Interviewer: A tryptophan on a target loop is the most distinctive residue of this site. The target is the cell division transport system ATP-binding protein from Candidatus Peregrinibacteria, and the binder is a nanobody.

The target sequence is: MIVLREVTKTFGKKTVLDAVSLTINPGEFVCIVGPSGAGKSTLLKLLIGAERVTTGGIEVDGADLRGVPPPVLQLYRRRVGFIFQDERLIPHRTVAENAAFPLEASGWSDAAIRERTGDVLQLLGLSALANTLPAALSGGERARTAIARAIIHEPMILLADEPTGDLDPEQSLQILRIFQQLHQAGTTVVLATHDSHLVDSLQTRVVQLKDGKVVQDATGGYPSAPPPAAKHEILTKTPEESPPGSEPPEKRTIKITAIHS

The starting nanobody is: EVQLVESGGGLVQPGGSLRLSCAASGFTFIIYDMYWVRQAPGKGLEWVSEINGGGYATKYPDSVKGRFTISRDNAKNTLYLQMNSLRPEDTAVYYCAKEVLFARADPLAYRGQGTLVTVSS

Co-folded model of the target and the binder:
């Protein structure tokens, strides 16, 4: 559970967020909407701990992010997927290498990395581009590569900053369907966007920011009814890679290592 | 409320096999990494196995690698430990444990009551 209590963020004399209070429950899909400069990107950076509040506080699962030691904050970030507005792909690494980076940082075996990366690239329509460098990608292909990297480690929380801004409407809907699948599997999704037509199509909880303040917090329509016990495609291996009658299934990904004392 | 219930412990001969189960409830099972830990008589807790939420990655210490297999059934919210080639030094209370996002003070804050495994002739 994410709780913001009277959160204010200033940069010099400019107030970007002003006394924001907001609760995001586990497994919610929340859209943060508002014009450019309303504080959406700053709000997401506070939630991952990349920025610190000026006043107020943020709790995640009962832990105040202000009081969390830096090593513990890094472990928290491993359980968060973040899609940056500017993508931030590593230019000398392929699509597959960019996507797999969070798994490598978590010390997964090479076989597990290959299997999970293949599944995620296939889901995002990037399999044929697996060995391509970012400079040879279209804007949409770069955006989907950044999304692959953000979801490959099966985050508990996905924070997406304008993830469809460079995509046409059909590609945008495809990406949002992936986010809805993550949400249905229990991932908390926080989507920042200024596209009101996109938000209306999702019919999720909508939090409106204006001049750094929450001015509305409502369901934008009827939430999508989650299918009962739906299999989560992004978290589930294909059937061909888990033969029946072998060892018990030990496959699906993401790790936060408990703190070593 | 998080609940973890271990079962399947018992008395077994050296070289025997045993399968432990852990029924999980009160949280979204698939998004959390899960652990088996054990406590031998008069000793501290020992990490025995780890599996990621999706089941792609597993880890074992050298003391059990090749003999123990962790698995999970995310449709049934159940964690398993298959223990083969059991030895007297595997005698312990076995606990299943849930990943804790901010576990600095108590990395095993969410564990079950445990199940006793005794390996003896």
């Amino acid at each position: 559970m994410i709780v913001l209590r009277e959160v204010t963020k200033t940069f010099g004399k400019k107030t970007v967020l002003d006394a924001v209070s907001l609760t995001i429950n586990p497994g919610e899909f929340v859209c943060i909407v508002g014009p450019s400069g309303a504080g959406k990107s700053t709000l997401l950076k506070l939630l991952i701990g990349a920025e610190r509040v000026t006043t107020g506080g943020i709790e995640v699962d009962g832990a105040d992010l202000r009081g969390v030691p830096p090593p513990v904050l890094q472990l928290y970030r491993r359980r968060v997927g973040f899609i940056f507005q500017d993508e931030r792909l590593i230019p000398h690494r392929t699509v597959a290498e960019n996507a797999a980076f969070p798994l490598e940082a978590s010390g997964w075996s090479d076989a597990a990395i290959r299997e999970r990366t293949g599944d995620v690239l296939q889901l995002l329509g990037l399999s044929a581009l697996a060995n391509t460098l970012p400079a040879a990608l279209s804007g949409g292909e770069r955006a989907r590569t950044a999304i692959a990297r953000a979801i490959i480690h099966e985050p508990m929380i996905l924070l997406a900053d304008e993830p469809t801004g460079d995509l046409d409407p059909e590609q945008s809907l495809q990406i949002l369907r992936i986010f809805q699948q993550l949400h249905q599997a229990g991932t908390t999704v926080v989507l920042a966007t200024h596209d009101s037509h996109l938000v209306d199509s999702l019919q999720t909880r909508v939090v409106q920011l204006k001049d750094g303040k929450v001015v509305q917090d409502a369901t934008g329509g009827y939430p999508s009814a989650p299918p009962p016990a739906a299999k989560h495609e992004i978290l589930t291996k294909t059937p061909e890679e888990s033969p029946p009658g072998s060892e018990p299934p030990e496959k699906r990904t993401i790790k936060i290592t408990a703190i070593h004392s | 409320e998080v609940q973890l219930v271990e079962s399947g412990g018992g008395l077994v001969q050296p070289g025997g096999s045993l399968r432990l189960s852990c029924a999980a409830s009160g949280f979204t099972f698939i998004i959390y990494d899960m652990y088996w830990v054990r406590q031998a008589p008069g000793k501290g807790l020992e990490w025995v196995s780890e599996i990621n939420g999706g089941g792609y990655a597993t880890k074992y210490p050298d003391s059990v690698k090749g003999r123990f297999t962790i698995s999970r059934d995310n449709a049934k919210n159940t964690l398993y430990l298959q223990m083969n080639s059991l030895r007297p030094e595997d005698t312990a209370v076995y606990y299943c444990a849930k990943e804790v996002l901010f576990a600095r003070a108590d990395p095993l804050a969410y564990r079950g009551q445990g199940t006793l495994v005794t390996v003896s002739s």

How do the two meet?

Designer: With each chain numbered sequentially, not by an antibody scheme, that tryptophan is target W108, and CDR2 rests against it. CDR1 and CDR3 meet around target R79. All structures and outcomes here are computed predictions, and real binding may differ. Each variant changes the binder and is compared with the reference, the best design so far.

Interviewer: What does T28->F + G54->F + L101->P do?

Designer: T28 in CDR1 grazes target A185 and G186, the G54 backbone in CDR2 hydrogen-bonds to target E154, and L101 in CDR3 lies against target Y76 and R79. The variant scores far below the start, with no reliable pose. Crowding at 54 or a proline-distorted CDR3 could be responsible.

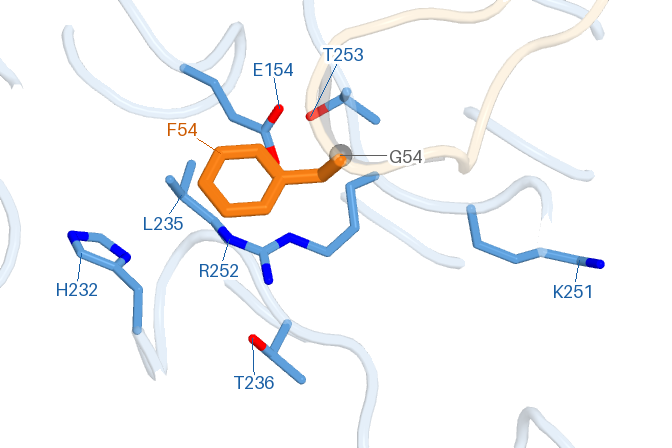
G54->F overlaid on the reference pose near target E154, with the old side chain gray, the new one orange and target residues blue. Only one of the repeated predictions is pictured each time, with dashes for its possible hydrogen bonds; the description keeps to bonds found in a majority of the models.

Interviewer: And A103->V?

Designer: A103 in CDR3 has no consistent target contact. The change is predicted to be neutral, so alanine stays. The pose shifts, but valine finds no partner either, which probably explains the indifference.

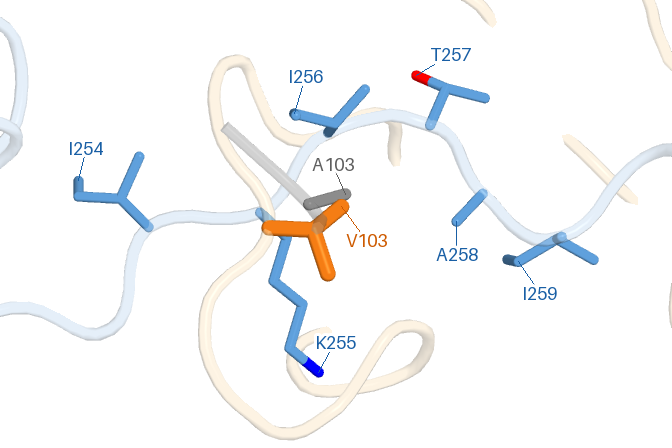
A103->V, with target residues I254 through I259.

Interviewer: What about L101->F + F102->Y?

Designer: L101 touches target Y76 and R79, while F102 nestles among target V60, A63, L65, V68, V72 and Y76. Predicted affinity decreases sharply, and no dependable pose emerges. A tyrosine hydroxyl may be costly to bury in that greasy patch, though the two changes are not separated.

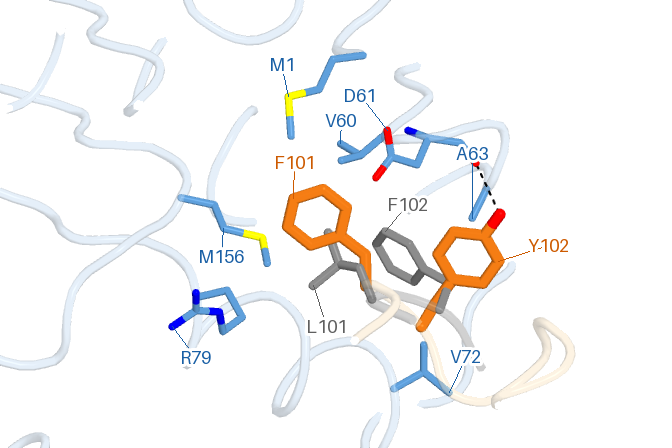
L101->F + F102->Y, with target V60, A63, V72 and R79.

Interviewer: How does N52->T fare?

Designer: N52 in CDR2 leans on target W108. This variant scores above the start and becomes the reference. Threonine keeps that contact in a shifted pose. Its compact, methyl-bearing side chain may suit the indole ring better than a polar amide does.

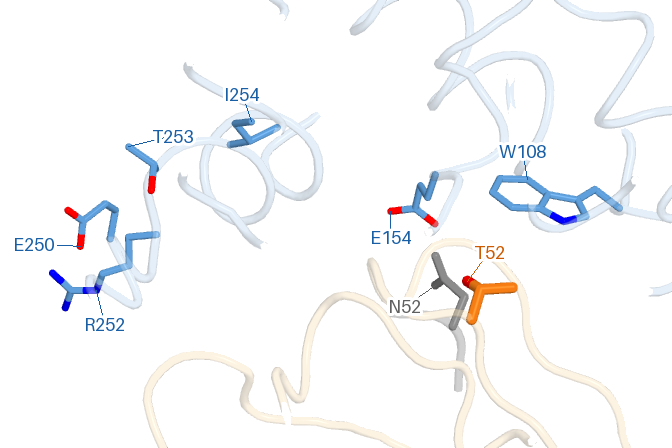
N52->T, with target W108 and E154.

Interviewer: What happens with Y32->N + Y56->L?

Designer: Y32 in CDR1 contacts target M156. Y56 in CDR2 lies against target W108, E115 and R116 and hydrogen-bonds to target D119. The pair is predicted to be strongly deleterious, and the binder cannot be placed with confidence. Two aromatic rings and a bonding hydroxyl are gone, and any of those losses could matter.

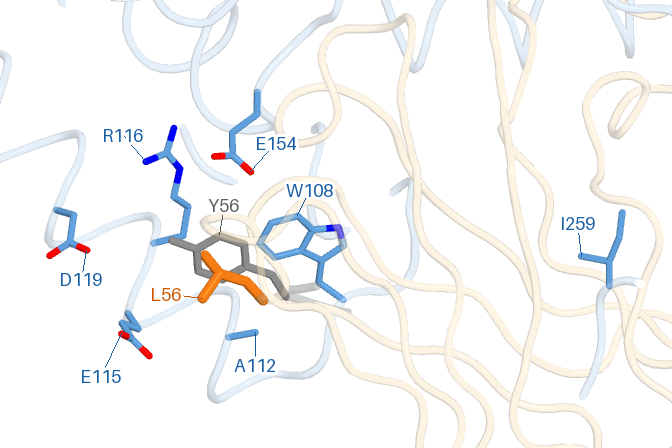
Y56->L, with target W108, E115, R116 and D119.

Interviewer: And D33->E + G53->P?

Designer: D33 in CDR1 brushes target R79, and G53 in CDR2 just reaches target E154. Predicted affinity increases, and both changes carry forward. In the adjusted pose, P53 presses against target E154, while E33 has no stable contact. Proline may add surface and stiffen the loop, but the gain belongs to the pair.

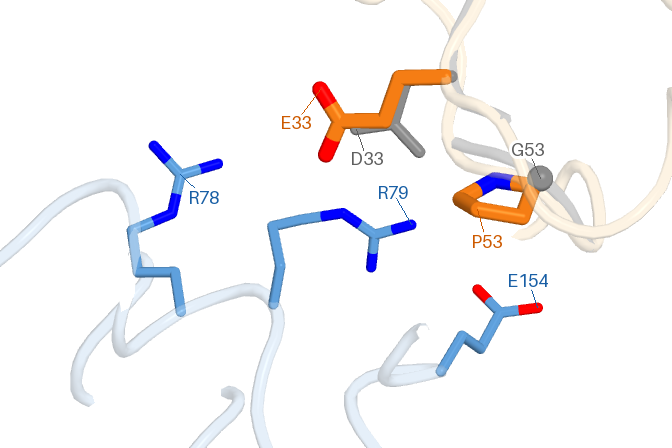
D33->E + G53->P near target R78, R79 and E154, with the old binder overlaid on the new pose.

Interviewer: What does Y56->K do?

Designer: Y56 sits against target W108, E115, R116 and D119, hydrogen-bonding to the last. The variant scores far below the reference and has no trustworthy pose. Lysine could in principle pair with the nearby acids, so I infer that charge cannot replace the flat ring and its hydroxyl.

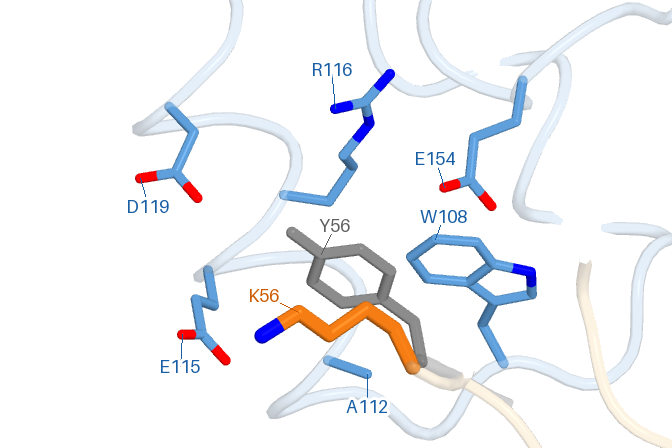
Y56->K, with target W108, E115, R116 and D119.

Interviewer: How about Y56->D + A103->L?

Designer: Y56 has those same partners, and A103 still has no regular one. Predicted affinity decreases steeply, leaving the pose uncertain. Aspartate removes the ring and would bring negative charge toward target E115 and D119. That is the likelier cause, although leucine is not tested alone.

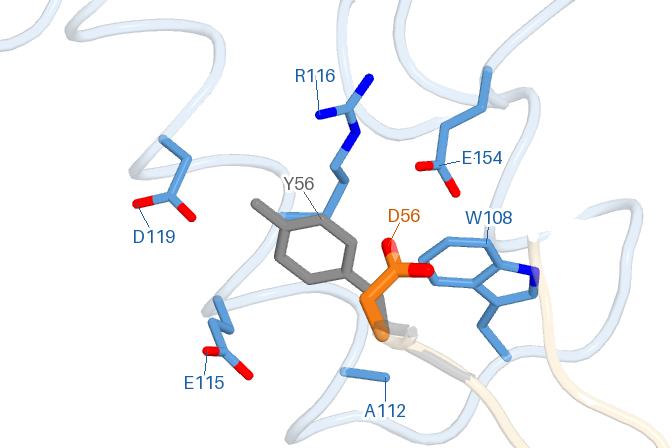
Y56->D overlaid on the reference pose, with target W108, E115 and D119.

Interviewer: What comes of T52->M + G54->Y + A57->F?

Designer: In CDR2, T52 and A57 touch target W108, and the G54 backbone bonds to target E154. Together the changes are predicted to be strongly deleterious. The binder adopts a different pose, with M52 and F57 on target W108 and F57 also on target A112. Y54 touches target E154 without the backbone bond. Three larger side chains probably keep the loop from seating as before.

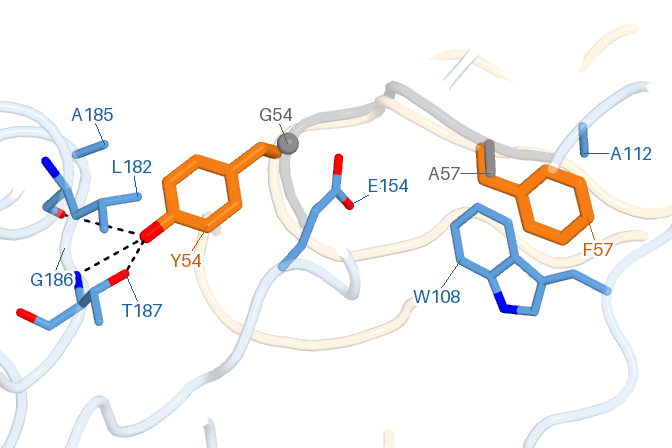
G54->Y + A57->F near target W108, A112 and E154, with the old binder overlaid on the new pose.

Interviewer: And T28->Y + A97->M + Y110->F?

Designer: T28 skims target A185, while A97 and Y110, at the ends of CDR3, make no lasting contact. The variant scores level with the reference and is not kept. The pose shifts: Y28 meets target G186, A225 and P226, binder I30 settles on target A185, and M97 grazes target A258 and I259. F110 remains free. The added contacts do not explain the flat outcome.

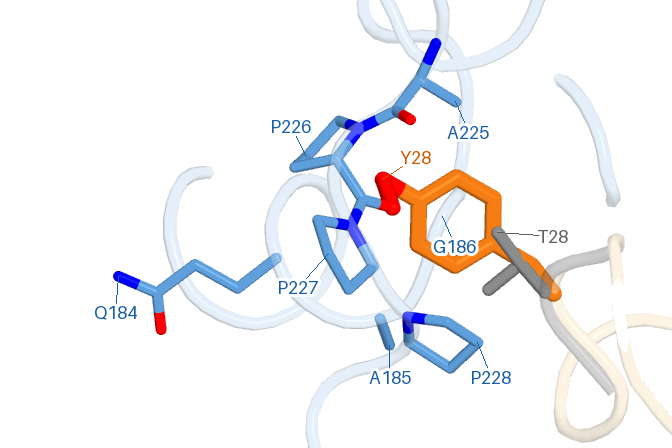
T28->Y near target G186, A225 and P226, with the old binder overlaid on the new pose.

Interviewer: What about E99->M?

Designer: E99 in CDR3 lies against target R79 and forms a salt bridge with it. Predicted affinity decreases. Methionine holds no contact, although the shifted pose brings binder L101 to target D61 and binder F102 to target L65. Those gains apparently fail to repay the lost charge pair.

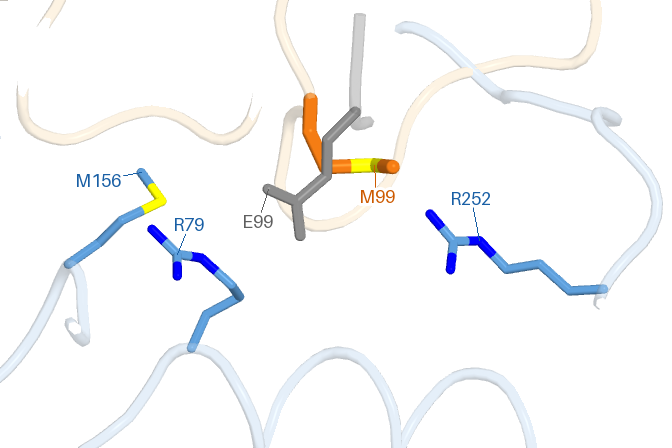
E99->M, with target R79, M156 and R252.

Interviewer: How does Y32->L + K98->I + A103->V compare?

Designer: Y32 rests on target M156, while K98 and A103 in CDR3 have no steady partners. It scores far below the reference, without a credible pose. Since A103->V alone is neutral in the starting design, suspicion falls on the lost ring at 32 or on a role for K98 in shaping CDR3.

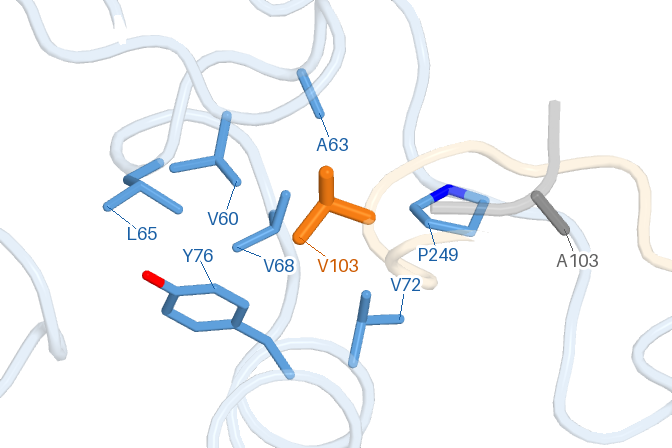
A103->V overlaid on the reference pose, with target V68, V72 and Y76.

Interviewer: And Y56->E + D106->N?

Designer: Y56 spans target W108, E115, R116 and D119, whereas D106 in CDR3 has no persistent contact. The combination is predicted to be highly deleterious, and no pose is convincing. Every replacement of Y56 so far accompanies a large loss, which suggests that the missing tyrosine matters more than the incoming charge.

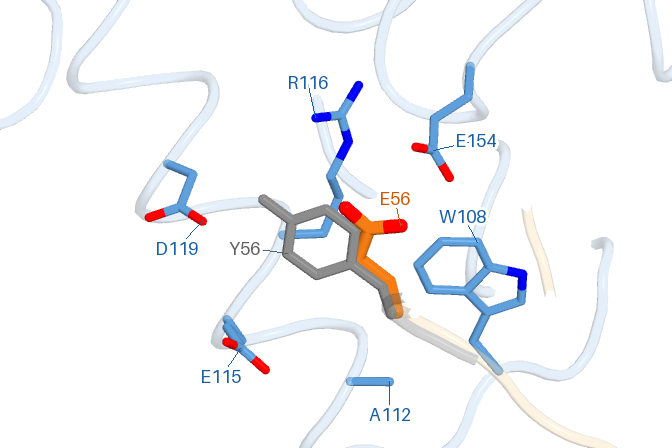
Y56->E overlaid on the reference pose, with target W108, E115, R116 and D119.

Interviewer: What does L101->F + P107->D + Y110->L give?

Designer: Within CDR3, L101 contacts target Y76 and R79, P107 contacts target I259, and Y110 has no stable partner. This one scores below the reference. The pose shifts, with F101 keeping leucine's partners and adding target V60 and M156. D107 and L110 only brush target T253 and R252, respectively. Binder I31 gains target M156, binder F102 gains target L65, and binder T52 hydrogen-bonds to target E154. Losing nonpolar contact at 107 may outweigh all that, but the contacts do not settle it.

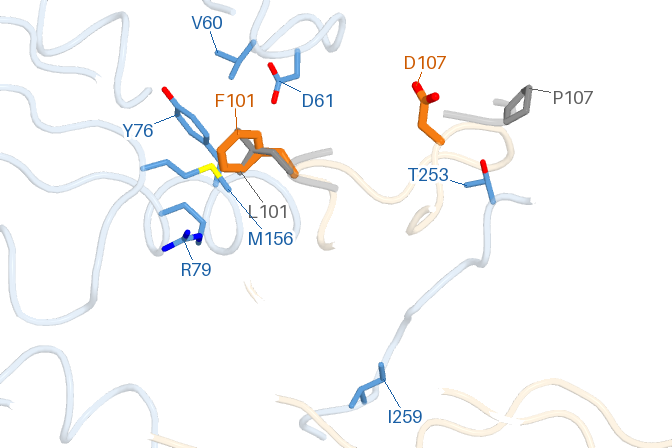
L101->F + P107->D, with target Y76, R79, M156, T253 and I259.

Interviewer: How about I30->N + Y35->E + P107->L?

Designer: In CDR1, I30 lightly touches target A185 and Y35 lies on target I256. P107 meets target I259. The set is predicted to be beneficial and becomes the reference. As the pose shifts, N30 hydrogen-bonds to the backbone of target A185, L107 rests along target K255, and binder L101 gains target M156. E35 has no consistent contact. The new bond and leucine's packing plausibly help, though neither is isolated.

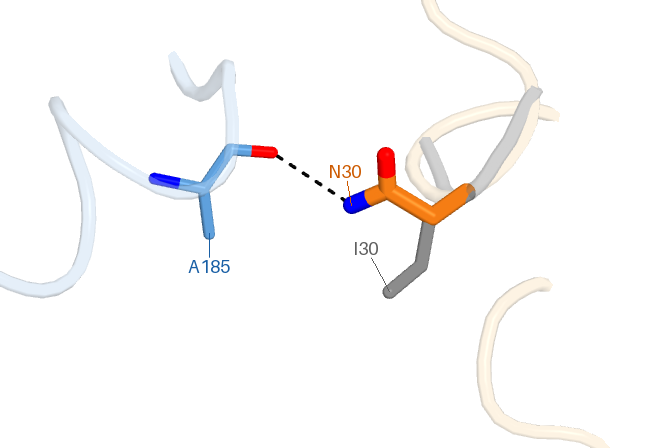
I30->N, with target A185.

Interviewer: And Y32->M + T52->F + L107->Q?

Designer: The old residues contact target M156, W108 and K255, respectively. Predicted affinity decreases, so the reference stands. In a shifted pose, M32 and F52 keep their partners, while Q107 merely skims target I254. A poorer fit at 32 or 52, or the lost packing at 107, could account for it.

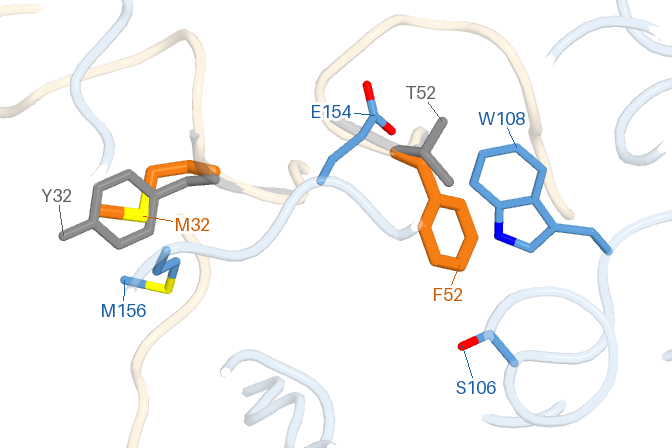
T52->F + Y32->M near target W108 and M156, with the old binder overlaid on the new pose.

Interviewer: Which design is best overall?

Designer: The one carrying I30->N + D33->E + Y35->E + N52->T + G53->P + P107->L. It scores far above the start, and its interface is predicted with moderate confidence.

Its sequence is: EVQLVESGGGLVQPGGSLRLSCAASGFTFNIYEMEWVRQAPGKGLEWVSEITPGGYATKYPDSVKGRFTISRDNAKNTLYLQMNSLRPEDTAVYYCAKEVLFARADLLAYRGQGTLVTVSS

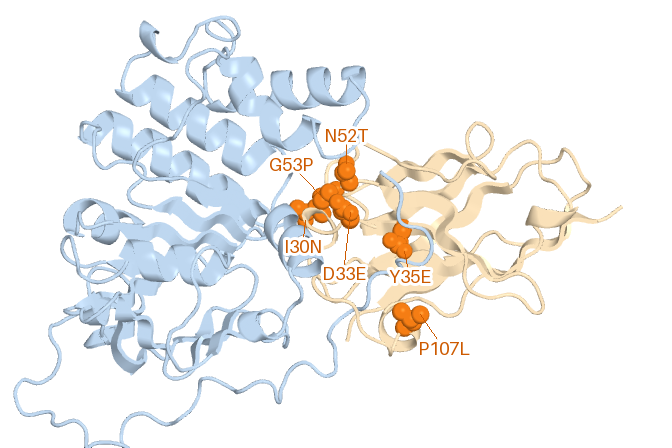
The whole final complex, with the target pale blue, the binder pale orange and side chains that differ from the start as orange spheres.

Interviewer: What does this target want from a binder?

Designer: The predictions favor a tyrosine at binder position 56, with its ring against target W108 and the neighboring helix and a hydrogen bond to target D119. Around it they favor a compact CDR2: T52 and A57 on target W108, and P53 and G54 at target E154.

In CDR3, they favor an acid at 99 to pair with target R79, and nonpolar L101 and F102 for the patch around target Y76. Binder Y32 on target M156, N30 at target A185 and L107 along target K255 complete the interface. Support is most direct for positions 52, 56 and 99, since the others change only in groups.

The predictions argue against replacing Y56, giving up the salt bridge and, less certainly, crowding CDR2 or adding polarity at 102. Extra contacts alone do not ensure higher predicted affinity.